Binder design against a Mortierellaceae oxidoreductase-domain protein

The starting design is a 64-residue minibinder that lays its first strand alongside a strand of its target, an NADP-dependent oxidoreductase domain-containing protein from Mortierellaceae. All structures and binding effects here are computed, not measured.

Target sequence: MTGCMTFGPEGGGARVKTNEGATEIISAFRSYGHTALDTARIYTDGNTEKMMGELDLQGLTIDTKCFPLQLGGLQAAKVKHSLQESLEALKTDKVHVFYLHAPDYATPIEETLKAVDELYREGKFEVFGLSNYPAWVVAQIHYLCKTNGYVVPTVYQGTL

Starting binder: HLDFFRFFIDDMADPYYDPENRVLVFRMRMRGVDDGEVRRFTVTVIIFFYDDGSITYRTIIEEN

This is the structural model for those sequences.
Amino acid sequence: MTGCMTFGPEGGGARVKTNEGATEIISAFRSYGHTALDTARIYTDGNTEKMMGELDLQGLTIDTKCFPLQLGGLQAAKVKHSLQESLEALKTDKVHVFYLHAPDYATPIEETLKAVDELYREGKFEVFGLSNYPAWVVAQIHYLCKTNGYVVPTVYQGTL
Amino acid sequence: HLDFFRFFIDDMADPYYDPENRVLVFRMRMRGVDDGEVRRFTVTVIIFFYDDGSITYRTIIEEN
């Protein structure tokens, strides 16, 4: 799997600015045996996912992330809105891994986890992931999901 | 700290509470993949409860 953080014609961190350039990089990733493209709603101010939606992804699956832009940013409605925006930009009905990109300690965690589970049951993603969470919160989330019958996180991205 | 592009959380044991020492223990089995190599870890999270209602925590990472 590989990161698409720099794809986009404009926005913060954009370095691969053309569809042709991005296609060449995706072809190279595929030639090295990668099977998934790692992106996020916030990459290049949303332009990464928009560009990816214009490309032939050559059979690679998509992993994306919801970032809490401010306190309360992982409230149920905001998590659902973020994934809806990602799916619209990517021009797809489903992603493979859906990450919570970073913690939002201002939202009750059970509210966020219920919203994630609802998106999972609607078929919007296949695997729940966490990124930039401390290990004790990862353990807490896993336990809460298990005991509530919610989709449990099985993937972590970042330093642990 | 571990720093891999991606970890898989393969399993987490039911948490254990030790009332004598007032600790809650979580233990996770994780895999890190680095350039095709799989490395396996046991990640133990210990939460310490104090009489004043405060907590601290410690994370222990052991490669298997």
């Amino acid at each position: 799997m590989t990161g698409c953080m720099t794809f986009g014609p404009e926005g913060g961190g954009a370095r691969v600015k053309t569809n042709e350039g991005a296609t060449e990089i995706i072809s190279a990733f595929r030639s090295y045996g990668h099977t998934a493209l790692d992106t996020a709603r916030i990459y290049t101010d949303g332009n990464t996912e928009k560009m990816m939606g214009e490309l032939d992804l050559q059979g690679l699956t998509i992993d994306t992330k919801c970032f809490p832009l401010q306190l309360g940013g992982l409230q149920a409605a905001k998590v659902k809105h973020s994934l809806q925006e990602s799916l619209e930009a990517l021009k797809t009905d489903k992603v493979h891994v859906f990450y919570l990109h970073a913690p939002d300690y201002a939202t009750p965690i059970e509210e966020t986890l219920k919203a994630v589970d609802e998106l999972y049951r609607e078929g919007k993603f296949e695997v729940f992931g966490l990124s930039n969470y401390p290990a004790w919160v990862v353990a807490q989330i896993h336990y809460l999901c298990k005991t509530n019958g919610y989709v449990v996180p099985t993937v972590y991205q970042g330093t642990l | 700290h571990l720093d891999f592009f991606r970890f898989f959380i393969d399993d987490m044991a039911d948490p254990y509470y030790d009332p004598e020492n007032r600790v809650l223990v979580f233990r996770m089995r994780m895999r890190g993949v680095d350039d095709g190599e799989v490395r396996r870890f046991t990640v133990t999270v210990i939460i310490f409860f104090y009489d004043d209602g405060s907590i601290t925590y410690r994370t222990i990472i052991e490669e298997n």

Binder F7 and I9 form backbone hydrogen bonds with target Y156 and T154, while binder R6 makes a salt bridge to target D63 and a hydrogen bond to target Y99. Binder M12, P15, F26, M28, V45, Y57 and T59 cover a helical stretch of the target from A135 to Y143, and binder D14 pairs with target K146.

Edits always name binder residues. Each mutant is made from, and compared with, the reference, meaning the best design so far.

Q: Is the F5→W + R6→G + F7→W + V45→L mutant predicted to gain or lose affinity compared with the starting design?

A: It loses a great deal of predicted affinity and is set aside. Glycine has no side chain to reach target D63 or Y99. Binder W5 keeps target M1 but loses D38, and binder L45 keeps target W136 but loses A135. Binder W7 adds a hydrogen bond to the backbone of target G158. Losing the arginine and making the strand more flexible is a plausible cause, but no edit is isolated.

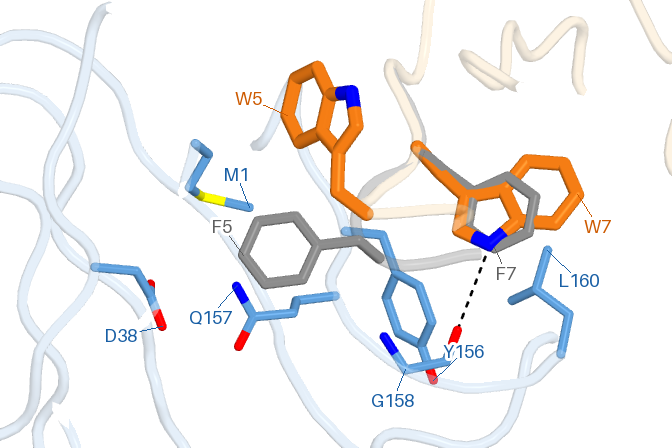
F7→W and F5→W are shown near target M1, D38, Y156 and G158, with old side chains gray, new ones orange and target residues blue. These views use one predicted model apiece and draw its polar contacts as dashes; a bond that most other predictions lack is treated as absent in the text.

Q: Could F8→Y + P15→A cost the binder some of its grip on the target?

A: Yes, the modelled grip loosens, so the reference stands. Binder Y8 still rests on target V155, and binder A15 on target Y143, but the salt bridge from binder D14 to target K146 disappears. Proline's rigid ring may help hold the loop that positions D14, although the tyrosine could also be responsible.

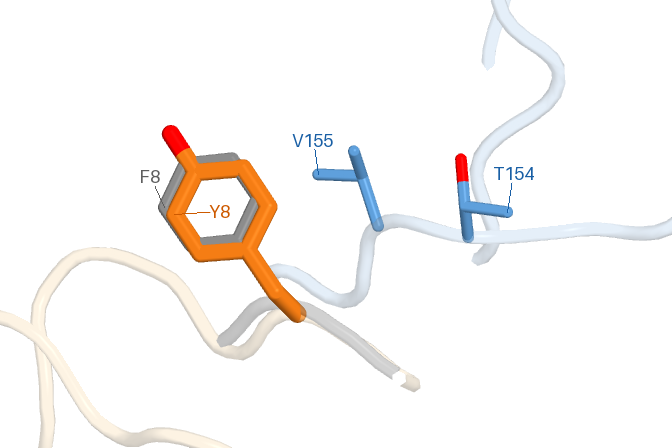
F8→Y is shown beside target T154 and V155.

Q: What verdict describes the predicted binding consequence of Y57→T?

A: Improvement. This mutant becomes the reference. Tyrosine and threonine both touch target W136, so the contacts alone do not explain the gain. Threonine is small and favors strands, and it may fit more comfortably beside the bulky tryptophan.

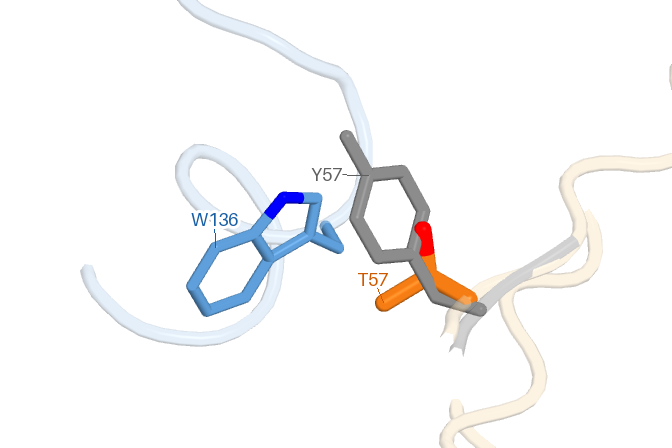
Y57→T is shown beside target W136.

Q: How does predicted affinity change with R6→Y + I9→F?

A: Predicted affinity falls steeply, and neither edit is kept. In the current reference, binder R6 forms salt bridges with target D38 and D63 and a hydrogen bond with Y99. Tyrosine gives these up and bonds to target Q157. Binder F9 keeps the backbone bond to target T154 and spreads onto V138, V155 and Y156, while binder M12 and M28 lose target A139 and V138, respectively. The lost charge, crowding by the new ring, or both may be responsible.

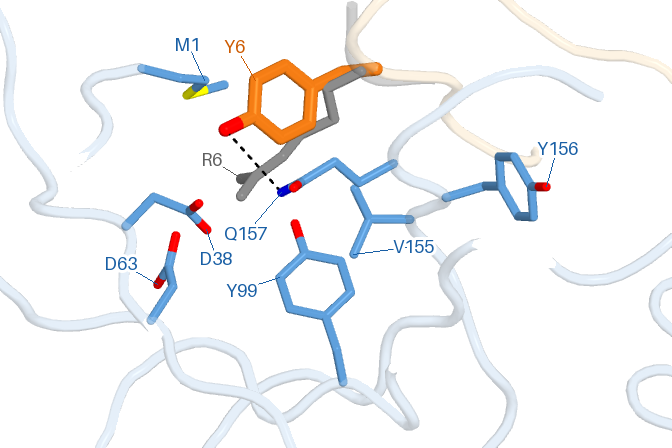
R6→Y is shown among target M1, D38, D63, Y99 and Q157.

Q: Does F4→N + F26→H confer improved recognition of the target?

A: No, predicted recognition worsens, and the reference is unchanged. Binder F4 lies against target Q157 and G158, whereas asparagine makes a backbone bond to G158. Binder H26 keeps target A139 and Y143 and adds a hydrogen bond to Q140, while binder R6 loses its bridge to target D38. The new hydrogen bonds may not repay the nonpolar surface lost with the phenylalanines.

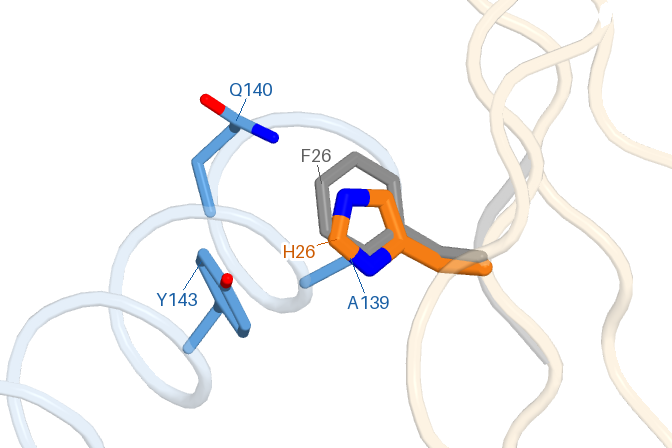
F26→H is shown with target A139, Q140 and Y143.

Q: Does the I9→N mutant gain or lose affinity compared with the reference?

A: It loses heavily in predicted affinity and is dropped. Isoleucine both leans on target T154 and pairs with its backbone. With asparagine, the binder cannot be placed reliably, so there are no new contacts to interpret. This single edit suggests that a branched, nonpolar, strand-favoring side chain helps secure this end of the pairing.

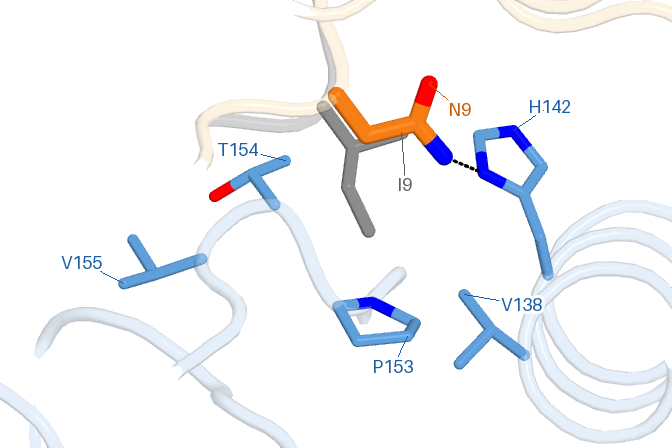
I9→N is shown near target V138, H142, T154 and V155.

Q: Could F4→D + R6→L + F8→Y + D14→L weaken the binder's hold?

A: Yes, the predicted hold weakens, and the edits are discarded. Binder L6 touches target V155 but cannot replace arginine's links to target D38, D63 and Y99, and binder L14 gives up the bridge to target K146. Binder D4 keeps target G158 but not Q157, while binder Y8 stays on target V155. The missing charge pairs are a reasonable suspect, though their share is unknown.

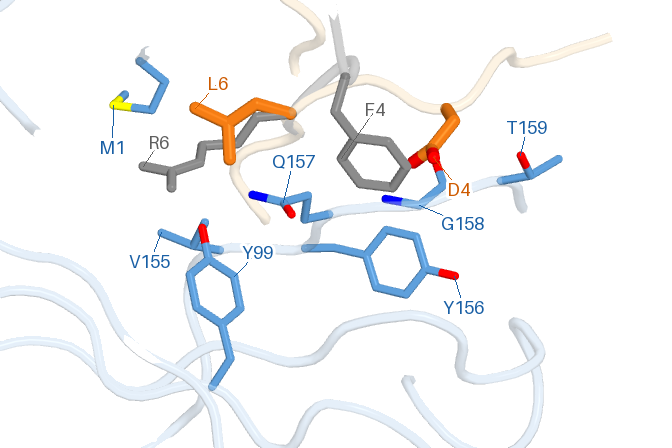
R6→L and F4→D are shown with target Y99, V155, Q157 and G158.

Q: What is the expected binding consequence of I9→S + D14→Q?

A: Decline. The predicted loss is large, so the reference stays. The model finds no dependable arrangement, leaving the fate of the contacts with target T154 and K146 unknown. The resemblance to I9→N points toward the polar residue at binder position 9, but neutralizing binder D14 may contribute.

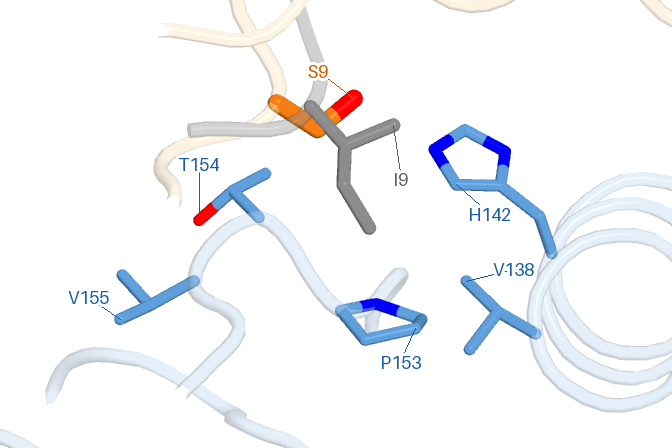
I9→S is shown near target V138, H142, P153 and T154.

Q: What change in predicted affinity results from H1→S + F4→Y + F5→M + F7→Y?

A: Predicted affinity rises, and all four edits enter the reference. Binder F5 only grazes the target strand, whereas M5 forms a backbone bond with target G158. Binder Y4 lies on target G158 and T159 rather than Q157 and G158, and binder Y7 keeps the backbone bond to target Y156. Binder S1 brushes target L160, and binder L2 settles against it. Longer strand pairing may explain the gain, which comes even though binder R6 loses its bridge to target D38. No single edit can take the credit.

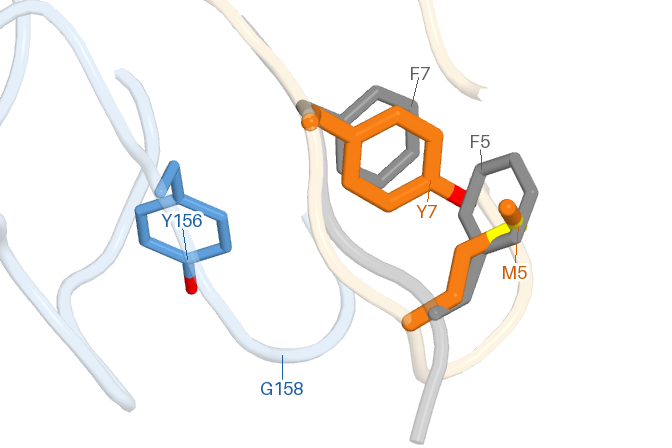
F7→Y and F5→M are shown alongside target Y156 and G158.

Q: Does R6→Y + I9→D improve recognition of the target?

A: No, computed recognition is far worse, and the mutant is rejected. Binder D9 has no lasting contact, so the pairing with target T154 is gone. Binder Y6 leaves target D63 and Y99 and bonds to the backbone of target Y156, normally the partner of binder position 7. Binder L2 and Y4 also lose their packing. Together, these changes suggest that the strand has slipped out of register.

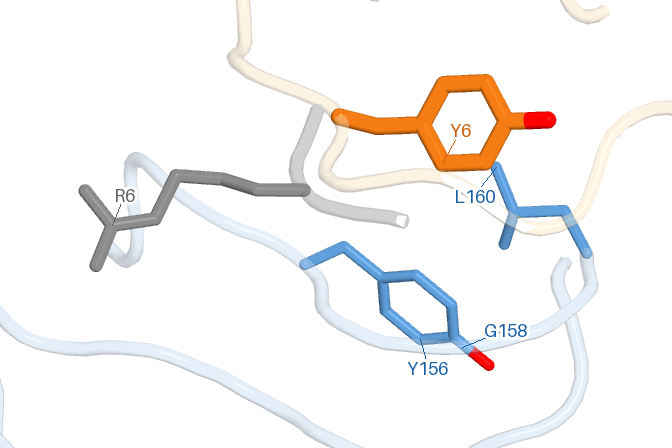
R6→Y is shown near target Y156, G158 and L160, with the old binder laid onto the new pose.

Q: Does the P19→E mutant gain or lose affinity?

A: Neither; predicted affinity is about the same, and the reference keeps proline. Neither residue makes a lasting target contact from this binder loop, which probably explains the tolerance.

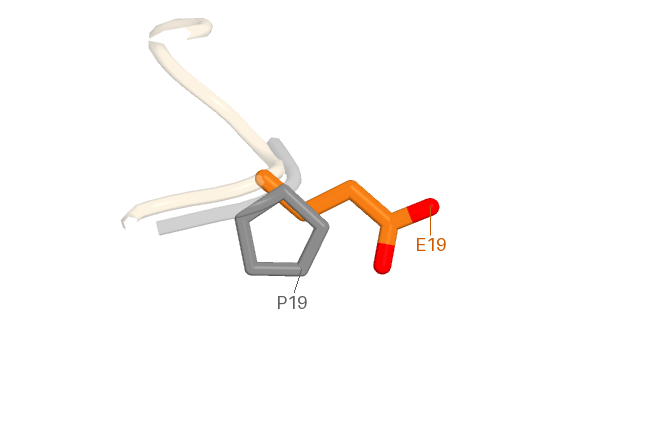
P19→E is shown with no target residue near enough to draw.

Q: Could Y7→M + T57→L cost the binder some grip?

A: Yes, the modelled grip loosens greatly, and neither edit is retained. Binder M7 preserves the backbone bond to target Y156, and binder L57 still meets target W136, so the direct contacts do not explain the drop. Elsewhere, binder L2 and V43 stop packing against target L160, although L2 gains a backbone bond to it. Losing the ring at position 7 or restoring bulk at 57 could matter.

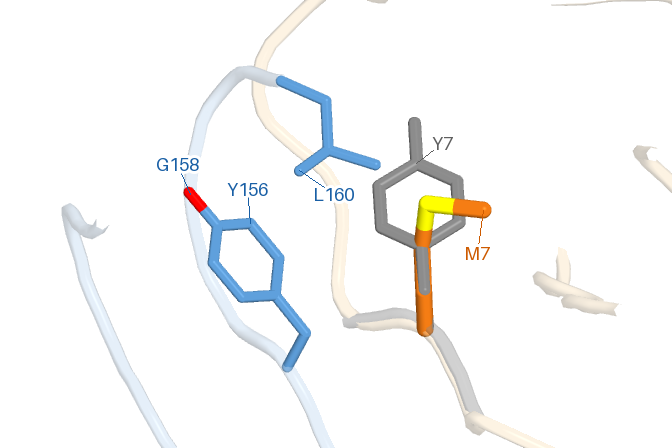
Y7→M is shown with target Y156, G158 and L160.

Q: Which verdict sums up the predicted effect of D3→P + I55→F on binding?

A: Improvement. Both edits join the reference. Binder P3, like the aspartate, only skims target G158 and T159, and binder F55, like the isoleucine, rests on target W136. Binder L2 gains a backbone bond to target L160, which now touches binder I61 instead of V43. Proline may steady the binder's N-terminal loop, and phenylalanine may suit the tryptophan ring, but their effects cannot be separated.

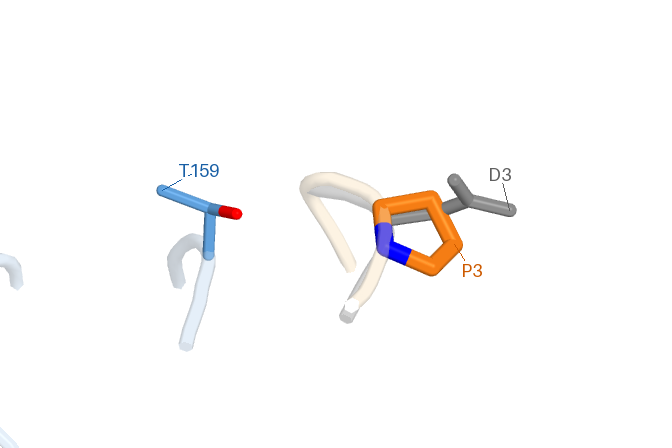
D3→P is shown beside target T159.

Q: What happens to predicted affinity with M12→T?

A: Predicted affinity falls, so methionine stays. Its long side chain spans target A139, H142 and Y143, while threonine reaches only H142. A new hydrogen bond to that histidine apparently does not make up for the reduced coverage of the helix.

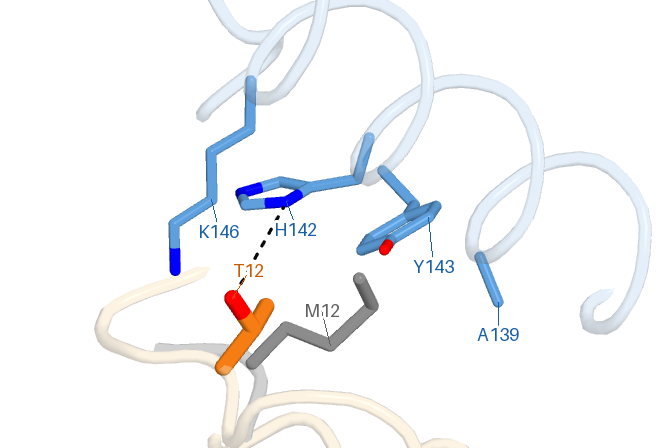
M12→T is shown facing target A139, H142, Y143 and K146.

Q: Does L2→H + R6→Q + Y7→W + V33→P confer better recognition?

A: No, predicted recognition worsens, and the reference holds. Binder H2 loses leucine's packing and backbone bond with target L160 and merely grazes T159. Binder Q6 keeps target Y99 and V155 but lacks the charge to bridge to D63. Binder W7 adds contact with target L160, and binder position 33 remains off the interface. The losses at positions 2 and 6 seem the likeliest causes.

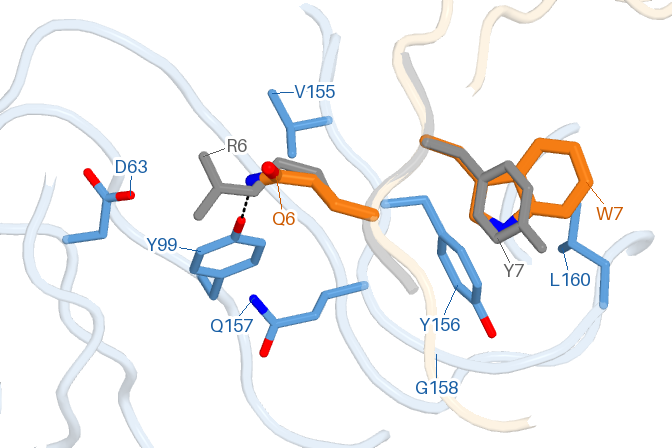
R6→Q and Y7→W are shown with target D63, Y99, Y156 and L160.

Q: Is the M5→N + M12→L mutant expected to gain or lose affinity?

A: It is expected to lose affinity and is not kept. Binder L12 reaches target H142 and Y143 but misses A139. Binder N5 retains the backbone bond to target G158, yet binder L2 loses its backbone bond to target L160, binder Y4 leaves target G158, and binder R6 loses target Y99. Either edit could contribute.

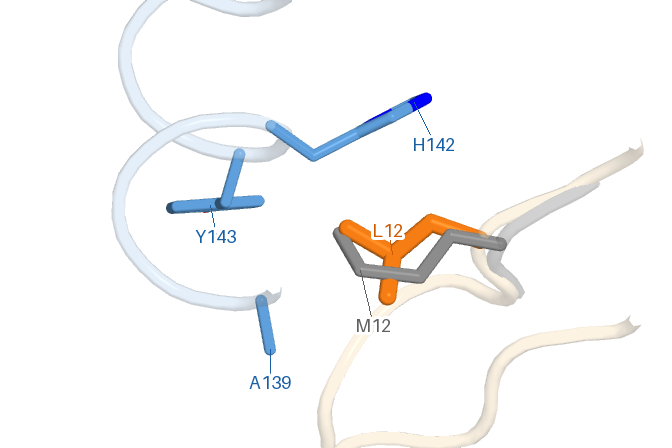
M12→L is shown facing target A139, H142 and Y143.

Q: Could M5→N alone loosen the binder's grip?

A: Yes, the predicted grip loosens, and the reference keeps methionine. The backbone bond to target G158 survives, but binder L2 again loses its backbone bond to target L160, and binder Y4 its contact with target G158. The side chain at position 5 therefore seems to influence how the neighboring loop lies.

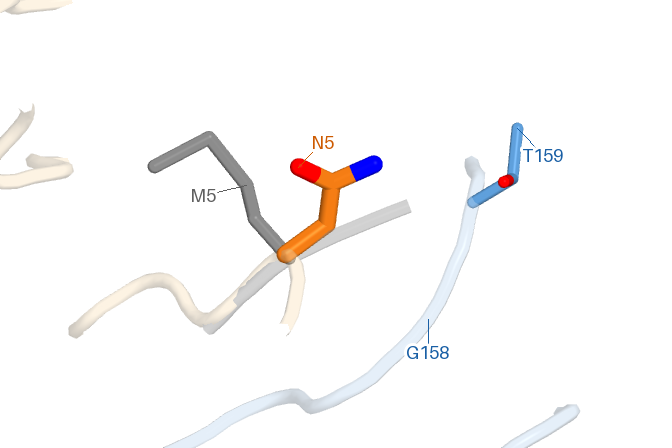
M5→N is shown beside target G158 and T159.

Q: What is the computed binding consequence of M5→N + M30→I?

A: Decline. The reference is retained. Binder N5 still bonds to target G158, with the same losses at binder L2 and Y4. Binder M30 rests against target L160, which the shorter isoleucine hardly reaches. Since M5→N is unfavorable alone, M30→I evidently fails to rescue it, but its own cost is uncertain.

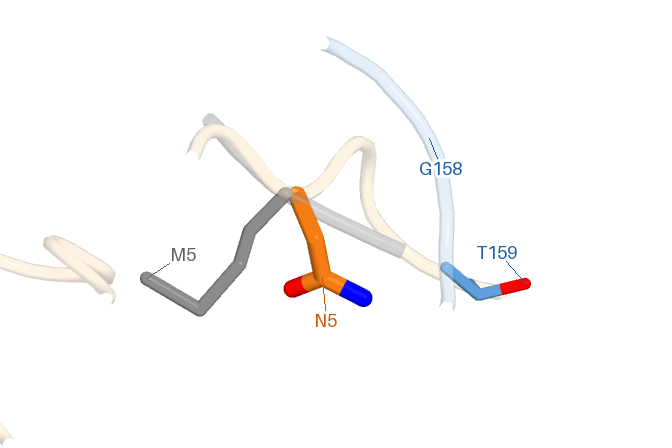
M5→N is shown in the double mutant, near target G158 and T159.

The best design overall carries H1→S + D3→P + F4→Y + F5→M + F7→Y + I55→F + Y57→T. It is predicted to bind far better than the starting design, and its interface is modelled with confidence.

Final binder: SLPYMRYFIDDMADPYYDPENRVLVFRMRMRGVDDGEVRRFTVTVIIFFYDDGSFTTRTIIEEN

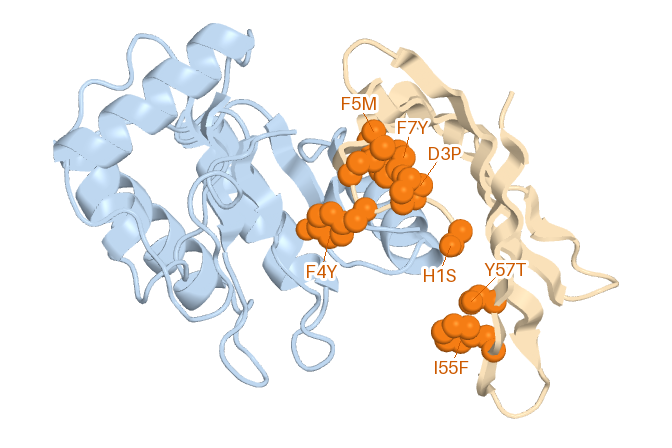
The final complex is shown with the target pale blue, the binder pale orange and side chains that differ from the start as orange spheres.

The predictions favor a binder that pairs its backbone along the target's end segment, with binder I9, Y7, M5 and L2 meeting target T154, Y156, G158 and L160, respectively. Single edits support isoleucine at 9 and methionine at 5 over asparagine. Combined edits suggest, less directly, leucine at 2, proline at 3 and aromatic rings at 4 and 7. They also point to keeping the charges of binder R6, facing target D63, and binder D14, facing target K146.

Over the target helix, the predictions favor a long, nonpolar methionine at binder position 12, with binder F26 and M28 completing the cover. Beside target W136, they prefer a small threonine at binder position 57 and possibly phenylalanine at 55. They weigh against polar residues at position 9, replacing the arginine at 6, shortening the side chain at 12, and giving up nonpolar contact merely to add a hydrogen bond.